Q: The target is a putative transcriptional regulator from Bacillales: MIVIKLKETMKAQGYNIGTLAEAAGMHRNGISKILRGVNSGIEYETLERLCKALSCKVGDIIEYVEEDSAE

The starting nanobody, numbered sequentially along its chain, is: QVQLQESGGGLVQAGGSLRLSCTTSGFTSDNYVISWFRQAPGEEREFVGRINLRTYDIRYADSVKGRFTISRDNAKNTFYLQMNSLKTEDTAVYYCAAFDFRRHRQYWGQGTQVTVSS

Backbone model:
């Protein structure tokens, strides 16, 4: 399944929704939706903006976690 | 295994200066953010500043910008928070924290009390 990791990554660096939106050049609503996990997808440009703003990798924002590997 | 220990807290008069230290151990790479947070009684923990060890980028909260400075002694695994022009509203327990990008996990120190008297 896909796990959203943005909340911890942004908070650890002192961002809130508003300051991250400013740093990434995004609307607050776009970040809020990602944090709530209601998106059906994330555009490549959005991932790039977040990675640049947070000085992080895509895997620090979103990760595939294999469920059946726990068996 | 990551451990952080704050020191240097105390009582200081408004307008004064104080330097906090955060001694770290158990880091296996540069995939960390080292942050300072503070918490006054009855309030939520507030971000103060951070240094990203992958990029050496430093960021401060607006409330402390220009007054506080983060620095490090990498040879001793120690990070500093130099606090100048202290105000009574800076009174809080100050925490050092490390965020591990690889494990996606935050580690906290025990905190050190800073009290600014008028």
């Amino acid at each position: 399944m896909i796990v959203i990791k943005l909340k911890e990554t942004m908070k650890a660096q002192g961002y809130n929704i508003g300051t991250l939106a400013e740093a990434a050049g995004m609307h607050r609503n776009g970040i809020s939706k990602i944090l709530r996990g209601v998106n059906s997808g994330i555009e490549y440009e959005t991932l790039e903006r977040l990675c640049k703003a947070l000085s992080c990798k895509v895997g620090d924002i979103i990760e595939y976690v294999e469920e059946d590997s726990a068996e | 295994q990551v451990q952080l220990q704050e020191s240097g807290g105390g009582l200081v008069q408004a307008g004064g200066s104080l330097r906090l230290s955060c001694t770290t151990s158990g880091f296996t790479s540069d995939n960390y953010v080292i942050s300072w947070f503070r918490q006054a009684p009855g309030e939520e923990r507030e971000f103060v500043g951070r240094i990203n060890l992958r990029t050496y980028d430093i960021r401060y909260a607006d409330s402390v910008k220009g007054r506080f400075t983060i620095s490090r002694d990498n040879a001793k695994n120690t990070f500093y928070l130099q606090m100048n022009s202290l105000k009574t509203e800076d009174t809080a327990v100050y925490y050092c924290a490390a965020f591990d990008f690889r494990r996606h996990r935050q580690y906290w120190g025990q905190g050190t009390q800073v009290t600014v008297s008028s």

A: Every structure and outcome here is computed, and none comes from a measurement.

Q: What does Val33Ala+Arg50Lys+Arg54Asn do to the nanobody?

A: Predicted binding is greatly reduced, and no reliable complex emerges. In the baseline, the best design so far, Val33 in CDR1 and Arg50 in CDR2 lie against target Gln13, with Arg50 also hydrogen-bonding to it, while Arg54 forms a salt bridge with target Asp60. Shorter side chains may not reach these partners.

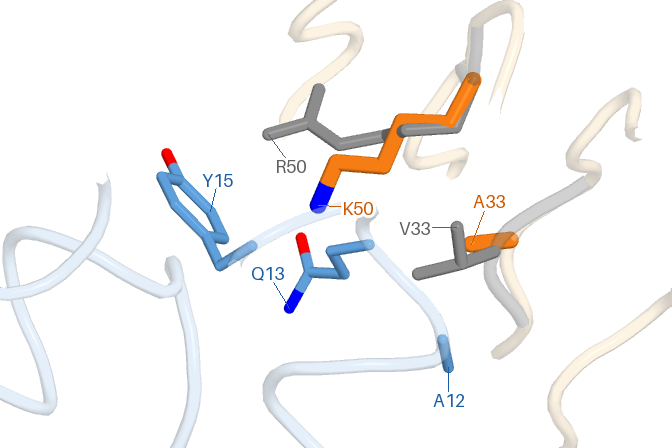
Arg50Lys and Val33Ala on the baseline pose near target Gln13, with old side chains gray, new ones orange and target residues blue. Throughout, dashed lines are the polar contacts of just the one model drawn; a bond that most other predictions lack is treated as absent in the text.

Q: How about Ser35Arg+Arg50Tyr+Phe99Leu?

A: This is computed to be strongly unfavorable, leaving the binding mode uncertain. Ser35 in CDR1 normally hydrogen-bonds to the backbone of target Ala12, where arginine may be too bulky. Phe99 in CDR3 covers the target's helical Glu8, Thr9 and Ala12, and leucine offers less surface.

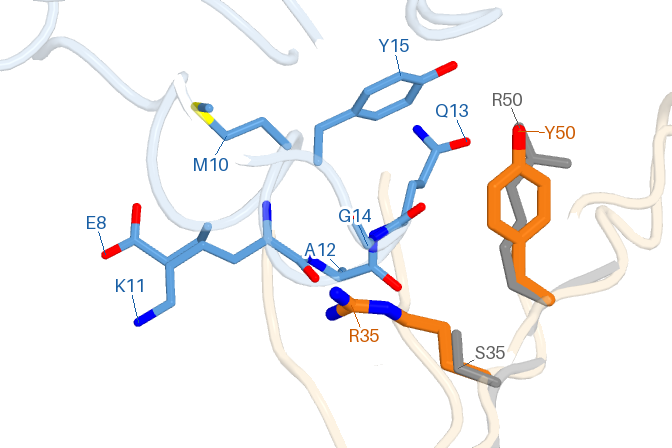
Ser35Arg and Arg50Tyr on the baseline pose near target Ala12 and Gln13.

Q: And Asn52Ser+Phe101Leu?

A: Predicted binding is essentially unchanged, so the baseline stays. Ser52 in CDR2 only grazes target Ser55, much as asparagine does. Leu101 in CDR3 keeps the contact with target Asp60 and adds Cys56, suggesting that a ring is dispensable here.

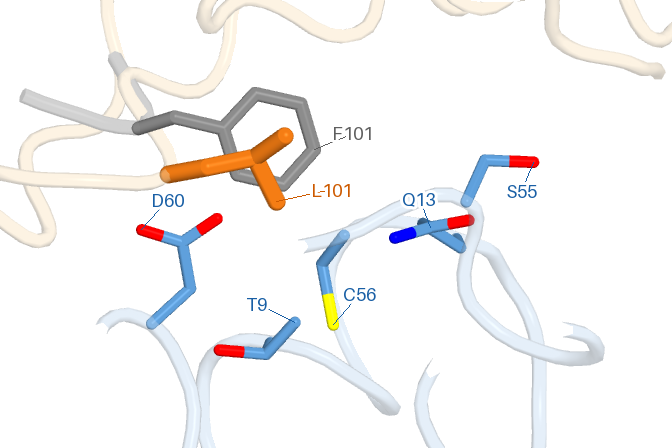
Phe101Leu beside target Cys56 and Asp60.

Q: What comes of Val33Leu+Arg59Ile+Phe99Met?

A: Predicted binding is sharply reduced, with no dependable placement. Baseline Arg59 in CDR2 hydrogen-bonds to the backbone of target Gln13 and rests against Tyr15. An isoleucine side chain cannot make that bond, though the other replacements may contribute.

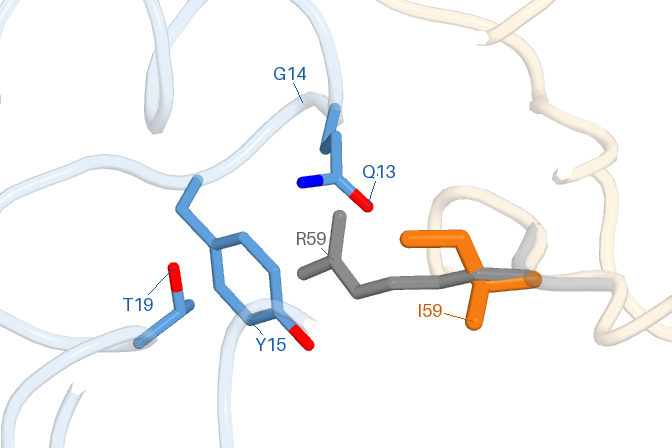
Arg59Ile on the baseline pose near target Gln13 and Tyr15.

Q: How does Arg59Tyr+His104Asn fare?

A: It is computed to be unfavorable. Tyr59 loses the backbone bond and only brushes target Gln13 and Tyr15. Asn104 in CDR3 stays against target Lys5 and Glu8 but loses histidine's hydrogen bond to Glu8. That bond also disappears in Asn52Ser+Phe101Leu without net cost, making Arg59 the likelier loss.

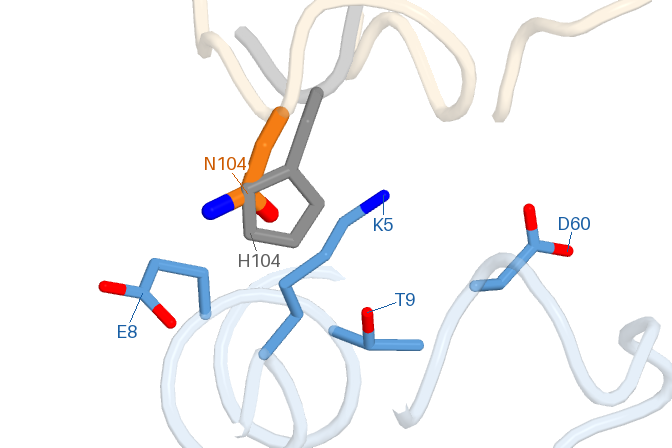
His104Asn beside target Lys5 and Glu8.

Q: What about Ile34Val+Phe101Leu?

A: Predicted binding is greatly reduced, and the complex is uncertain. Contacts do not explain this: Ile34 in CDR1 has no consistent target partner, and Leu101 is tolerated alongside Ser52. Ile34 might support the nanobody's own fold.

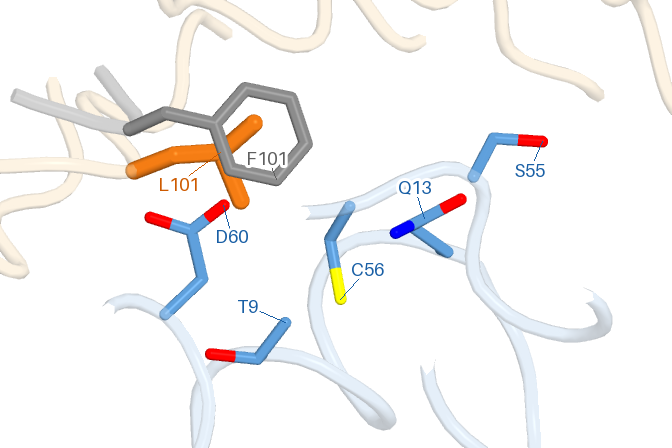
Phe101Leu near target Thr9, Cys56 and Asp60.

Q: And Arg54Thr+Arg59Ser+Phe101Tyr?

A: The combination is computed to be highly unfavorable, with no trustworthy arrangement. Threonine and serine probably cannot span the arginines' distances to target Asp60 and the Gln13 backbone. Tyrosine's added hydroxyl cannot be judged separately.

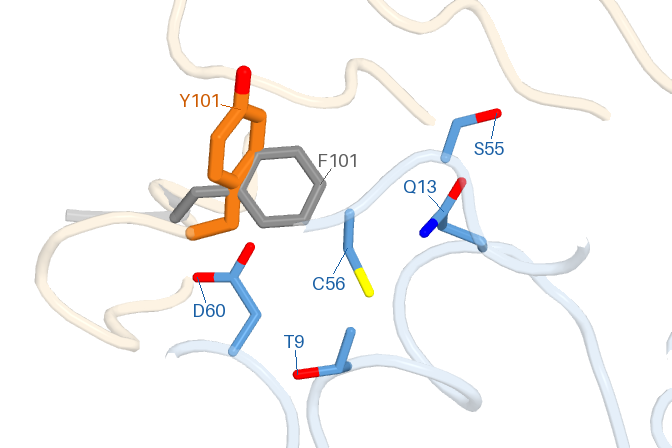
Phe101Tyr on the baseline pose near target Cys56 and Asp60.

Q: What happens with Asn52Ser+Tyr56Gly+Arg102Ser?

A: Predicted binding is improved, and this becomes the baseline. Where Asn52 only skims target Ser55, binder Ser52 and Thr55 now hydrogen-bond to it. Binder Arg50 gains a bond to the backbone of target Ala53, although binder Arg54 loses its salt bridge. Binder positions 56 and 102 have no steady target contact before or after, so any benefit from trimming them is presumably indirect.

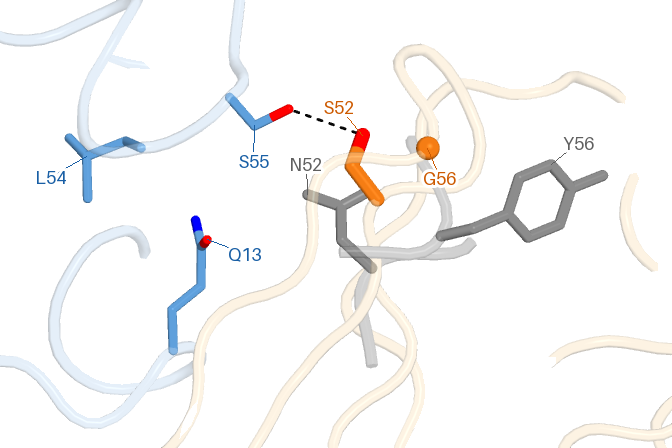
Asn52Ser and Tyr56Gly near target Leu54 and Ser55.

Q: What does Ser52Val+Phe99Arg+His104Asp give?

A: Greatly reduced predicted binding, without a reliable complex. Valine lacks the hydroxyl that bonds to target Ser55, arginine puts a charge where Phe99 covers the target helix, and Asp104 could repel target Glu8.

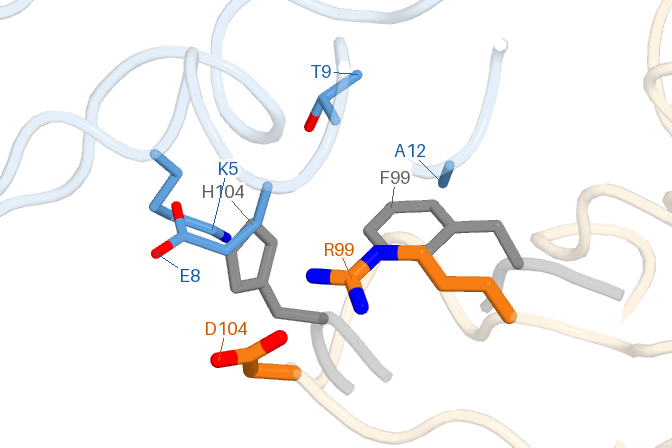
Phe99Arg and His104Asp near target Lys5, Glu8 and Ala12.

Q: And Arg50Pro+Arg59Lys?

A: The pair is computed to be strongly unfavorable, and its placement is unresolved. Proline cannot reproduce Arg50's bonds to target Gln13 and Ala53, and may distort the binder's strand. Lysine keeps Arg59's charge but lacks the broad, flat group suited to bonding with target Gln13 and Tyr15.

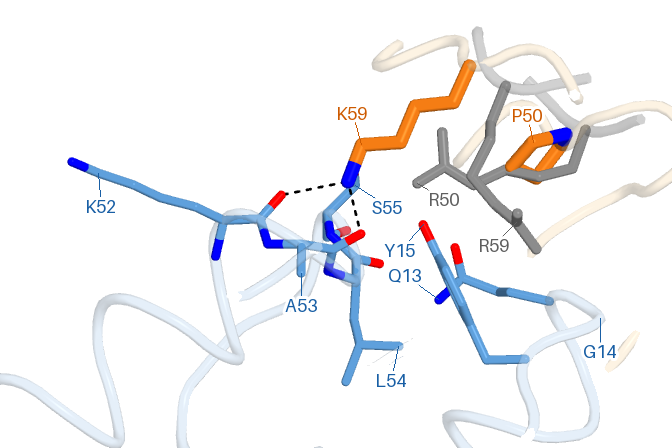
Arg59Lys and Arg50Pro near target Gln13, Tyr15 and Ala53.

Q: How about Arg50Met+Phe101Trp?

A: Predicted binding is sharply reduced. Met50 still touches target Gln13 but loses the hydrogen bonds to it and to Ala53, while Trp101 keeps phenylalanine's target partners, Thr9, Cys56 and Asp60. The lost polar contacts are a plausible cause, though binder Ser52 and Thr55 also release target Ser55.

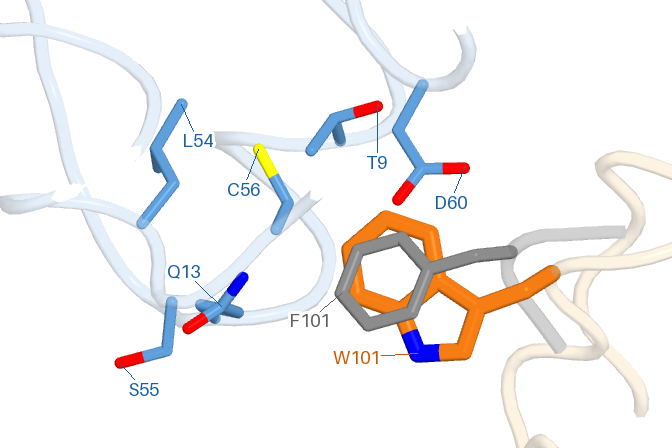
Phe101Trp beside target Thr9, Cys56 and Asp60.

Q: What is the effect of Thr55Ile+Asp57Phe in CDR2?

A: It is computed to be very unfavorable. Ile55 trades a hydrogen bond to target Ser55 for simple contact, and Phe57, like the aspartate, hardly reaches that serine. Binder Ser52 loses its bond too, although Arg50 gains one there. Hydrophobic groups may be poorly suited to this polar spot.

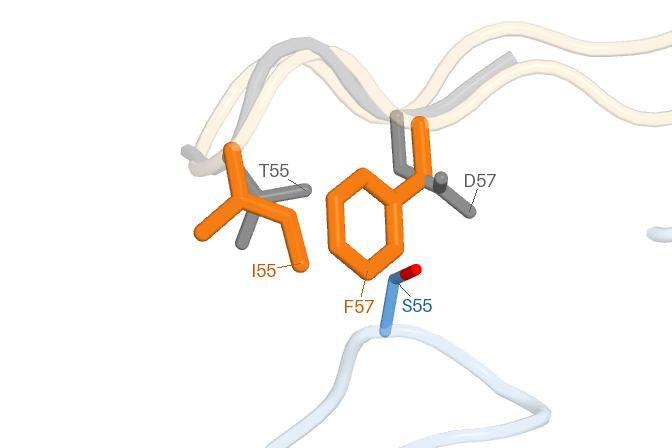
Thr55Ile and Asp57Phe beside target Ser55.

Q: And Ser52Tyr+Phe99Gln?

A: Predicted binding is greatly reduced, with no clear binding mode. Tyrosine may crowd target Ser55, where serine makes a hydrogen bond, and flexible, polar glutamine may replace Phe99 poorly against the target helix.

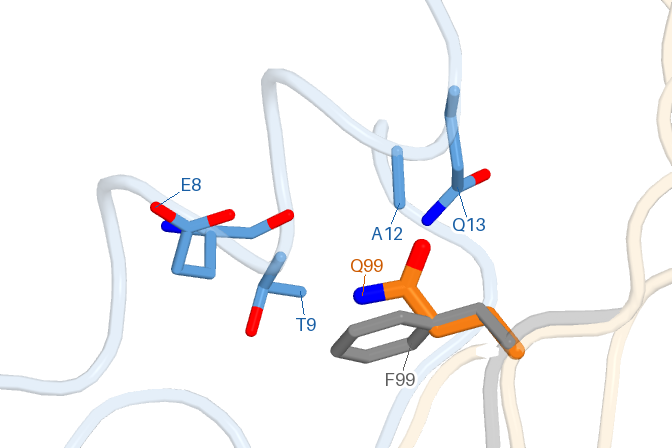
Phe99Gln on the baseline pose near target Glu8, Thr9 and Ala12.

Q: What about Phe99Leu+His104Gln+Gln106Asp?

A: This CDR3 variant is computed to be highly unfavorable and cannot be placed reliably. The original residues together cover target Lys5, Glu8, Thr9 and Ala12. Losing the Phe99 ring, or adding a charge at binder position 106 beside target Ala12, could disrupt that patch.

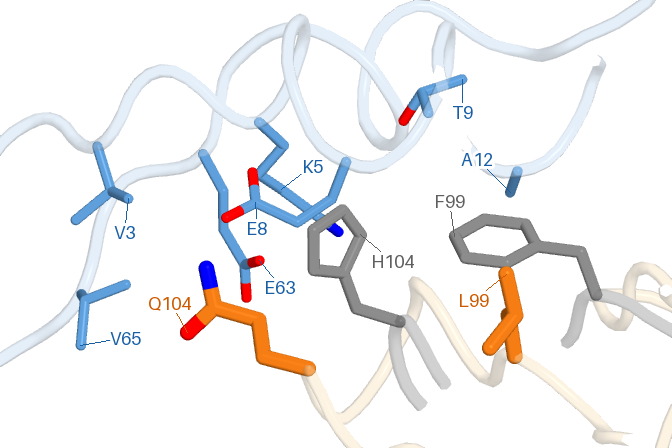
His104Gln and Phe99Leu near target Lys5, Glu8 and Ala12.

Q: How does Arg59Phe+Phe99Tyr turn out?

A: Predicted binding is strongly reduced, and the geometry is uncertain. Phe59 cannot supply arginine's hydrogen bonds to target Gln13 and Tyr15. Tyr99 preserves a ring for the target helix, but whether its hydroxyl fits remains open.

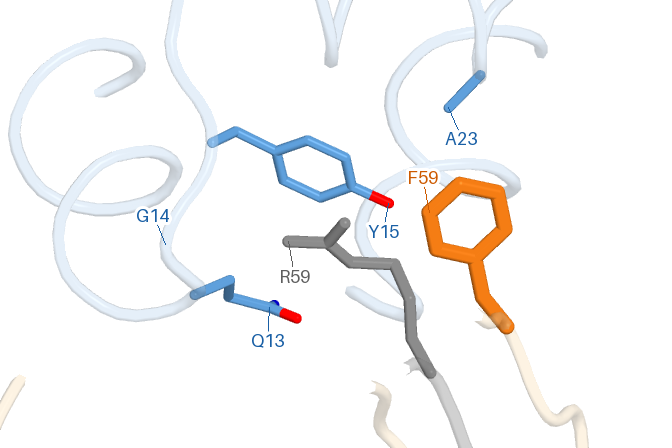
Arg59Phe near target Gln13, Gly14 and Tyr15.

Q: And Phe99Val+Phe101Met?

A: Together they are computed to be very unfavorable. Val99 retains target Ala12 but loses Glu8 and Thr9, while Met101 retains target Thr9 and Cys56 but loses Asp60. New hydrogen bonds elsewhere apparently do not compensate for the thinner packing.

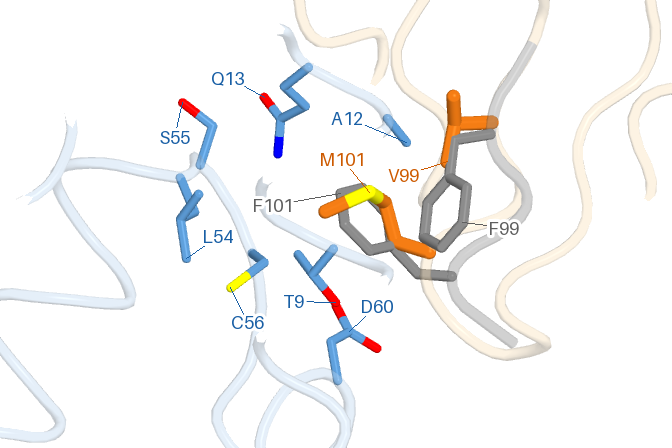
Phe101Met and Phe99Val near target Thr9, Ala12 and Cys56.

Q: What follows from Arg54Asn+Arg59Tyr+His104Leu?

A: Predicted binding is greatly reduced, leaving no dependable complex. Baseline Arg54 bonds to the backbone of target Cys56 and lies along Lys57 despite their like charges. Replacing it and Arg59 probably weakens the hold on two target loops, while Leu104 puts a nonpolar group by target Lys5 and Glu8.

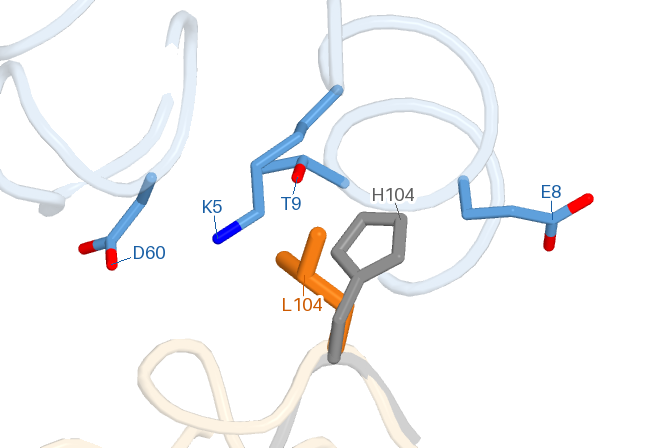
His104Leu on the baseline pose near target Lys5 and Glu8.

Q: And Leu53Val+His104Gln?

A: This is computed to be favorable and becomes the baseline. Binder position 53 in CDR2 has no steady target contact either way, and Gln104 keeps target Lys5 but leaves Glu8. Binder Asn31 gains a hydrogen bond to target Asp60, and binder Asp57 takes over from Ser52 and Thr55 in bonding to target Ser55. The gain may come from the loops resettling.

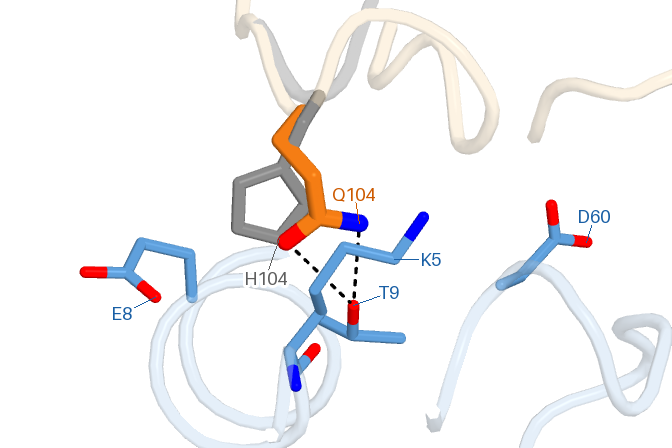
His104Gln beside target Lys5, Glu8 and Thr9.

Q: What does Val33Ile+Phe101Leu do?

A: Predicted binding is improved, and both replacements are kept. Ile33 lies against target Gln13 as valine does, perhaps filling the space better. Leu101 holds target Cys56 and Asp60 while giving up Thr9 and Ser55. Leucine brings no net gain in its earlier pairings, which hints at Ile33, but neither is tested alone.

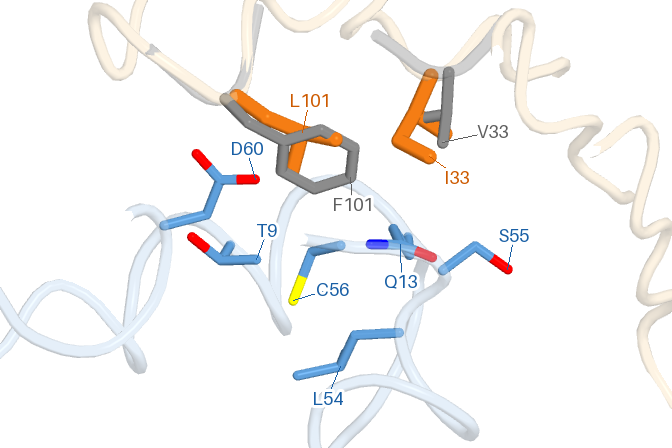
Phe101Leu and Val33Ile near target Gln13, Cys56 and Asp60.

Q: Which design is best overall?

A: The one carrying Val33Ile+Asn52Ser+Leu53Val+Tyr56Gly+Phe101Leu+Arg102Ser+His104Gln. Its interface is confidently modelled, and predicted binding is greatly improved over the start: QVQLQESGGGLVQAGGSLRLSCTTSGFTSDNYIISWFRQAPGEEREFVGRISVRTGDIRYADSVKGRFTISRDNAKNTFYLQMNSLKTEDTAVYYCAAFDLSRQRQYWGQGTQVTVSS

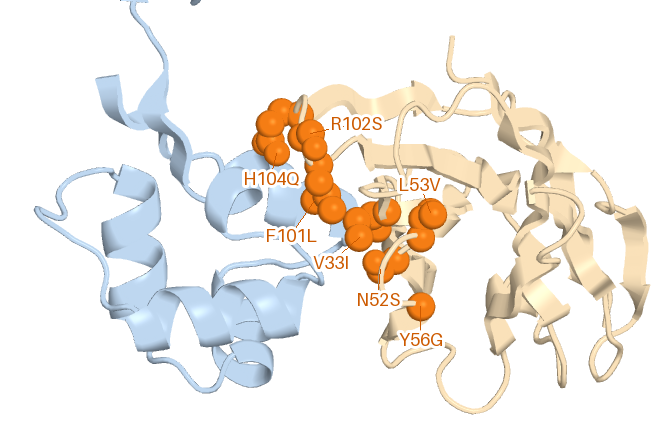
The final complex, with the target pale blue, the binder pale orange and the replaced side chains as orange spheres.

Q: What does this target want from a binder?

A: The predictions favor surrounding target Gln13 with hydrophobic Ile33 and framework Phe47, plus Arg50 and Arg59, whose long side chains hydrogen-bond to it and to nearby target backbone. Along the target helix, they favor small, polar Ser35 and aromatic Phe99. Leucine suffices at binder position 101 against target Cys56 and Asp60, while the binder's polar Asn31, Asp57 and Gln104 bond to target Asp60, Ser55 and Thr9, respectively.

They disfavor replacing binder Arg50, Arg59 or Phe99, and making binder positions 55 and 57 hydrophobic. Every variant combines replacements, so these preferences for individual positions remain inferences.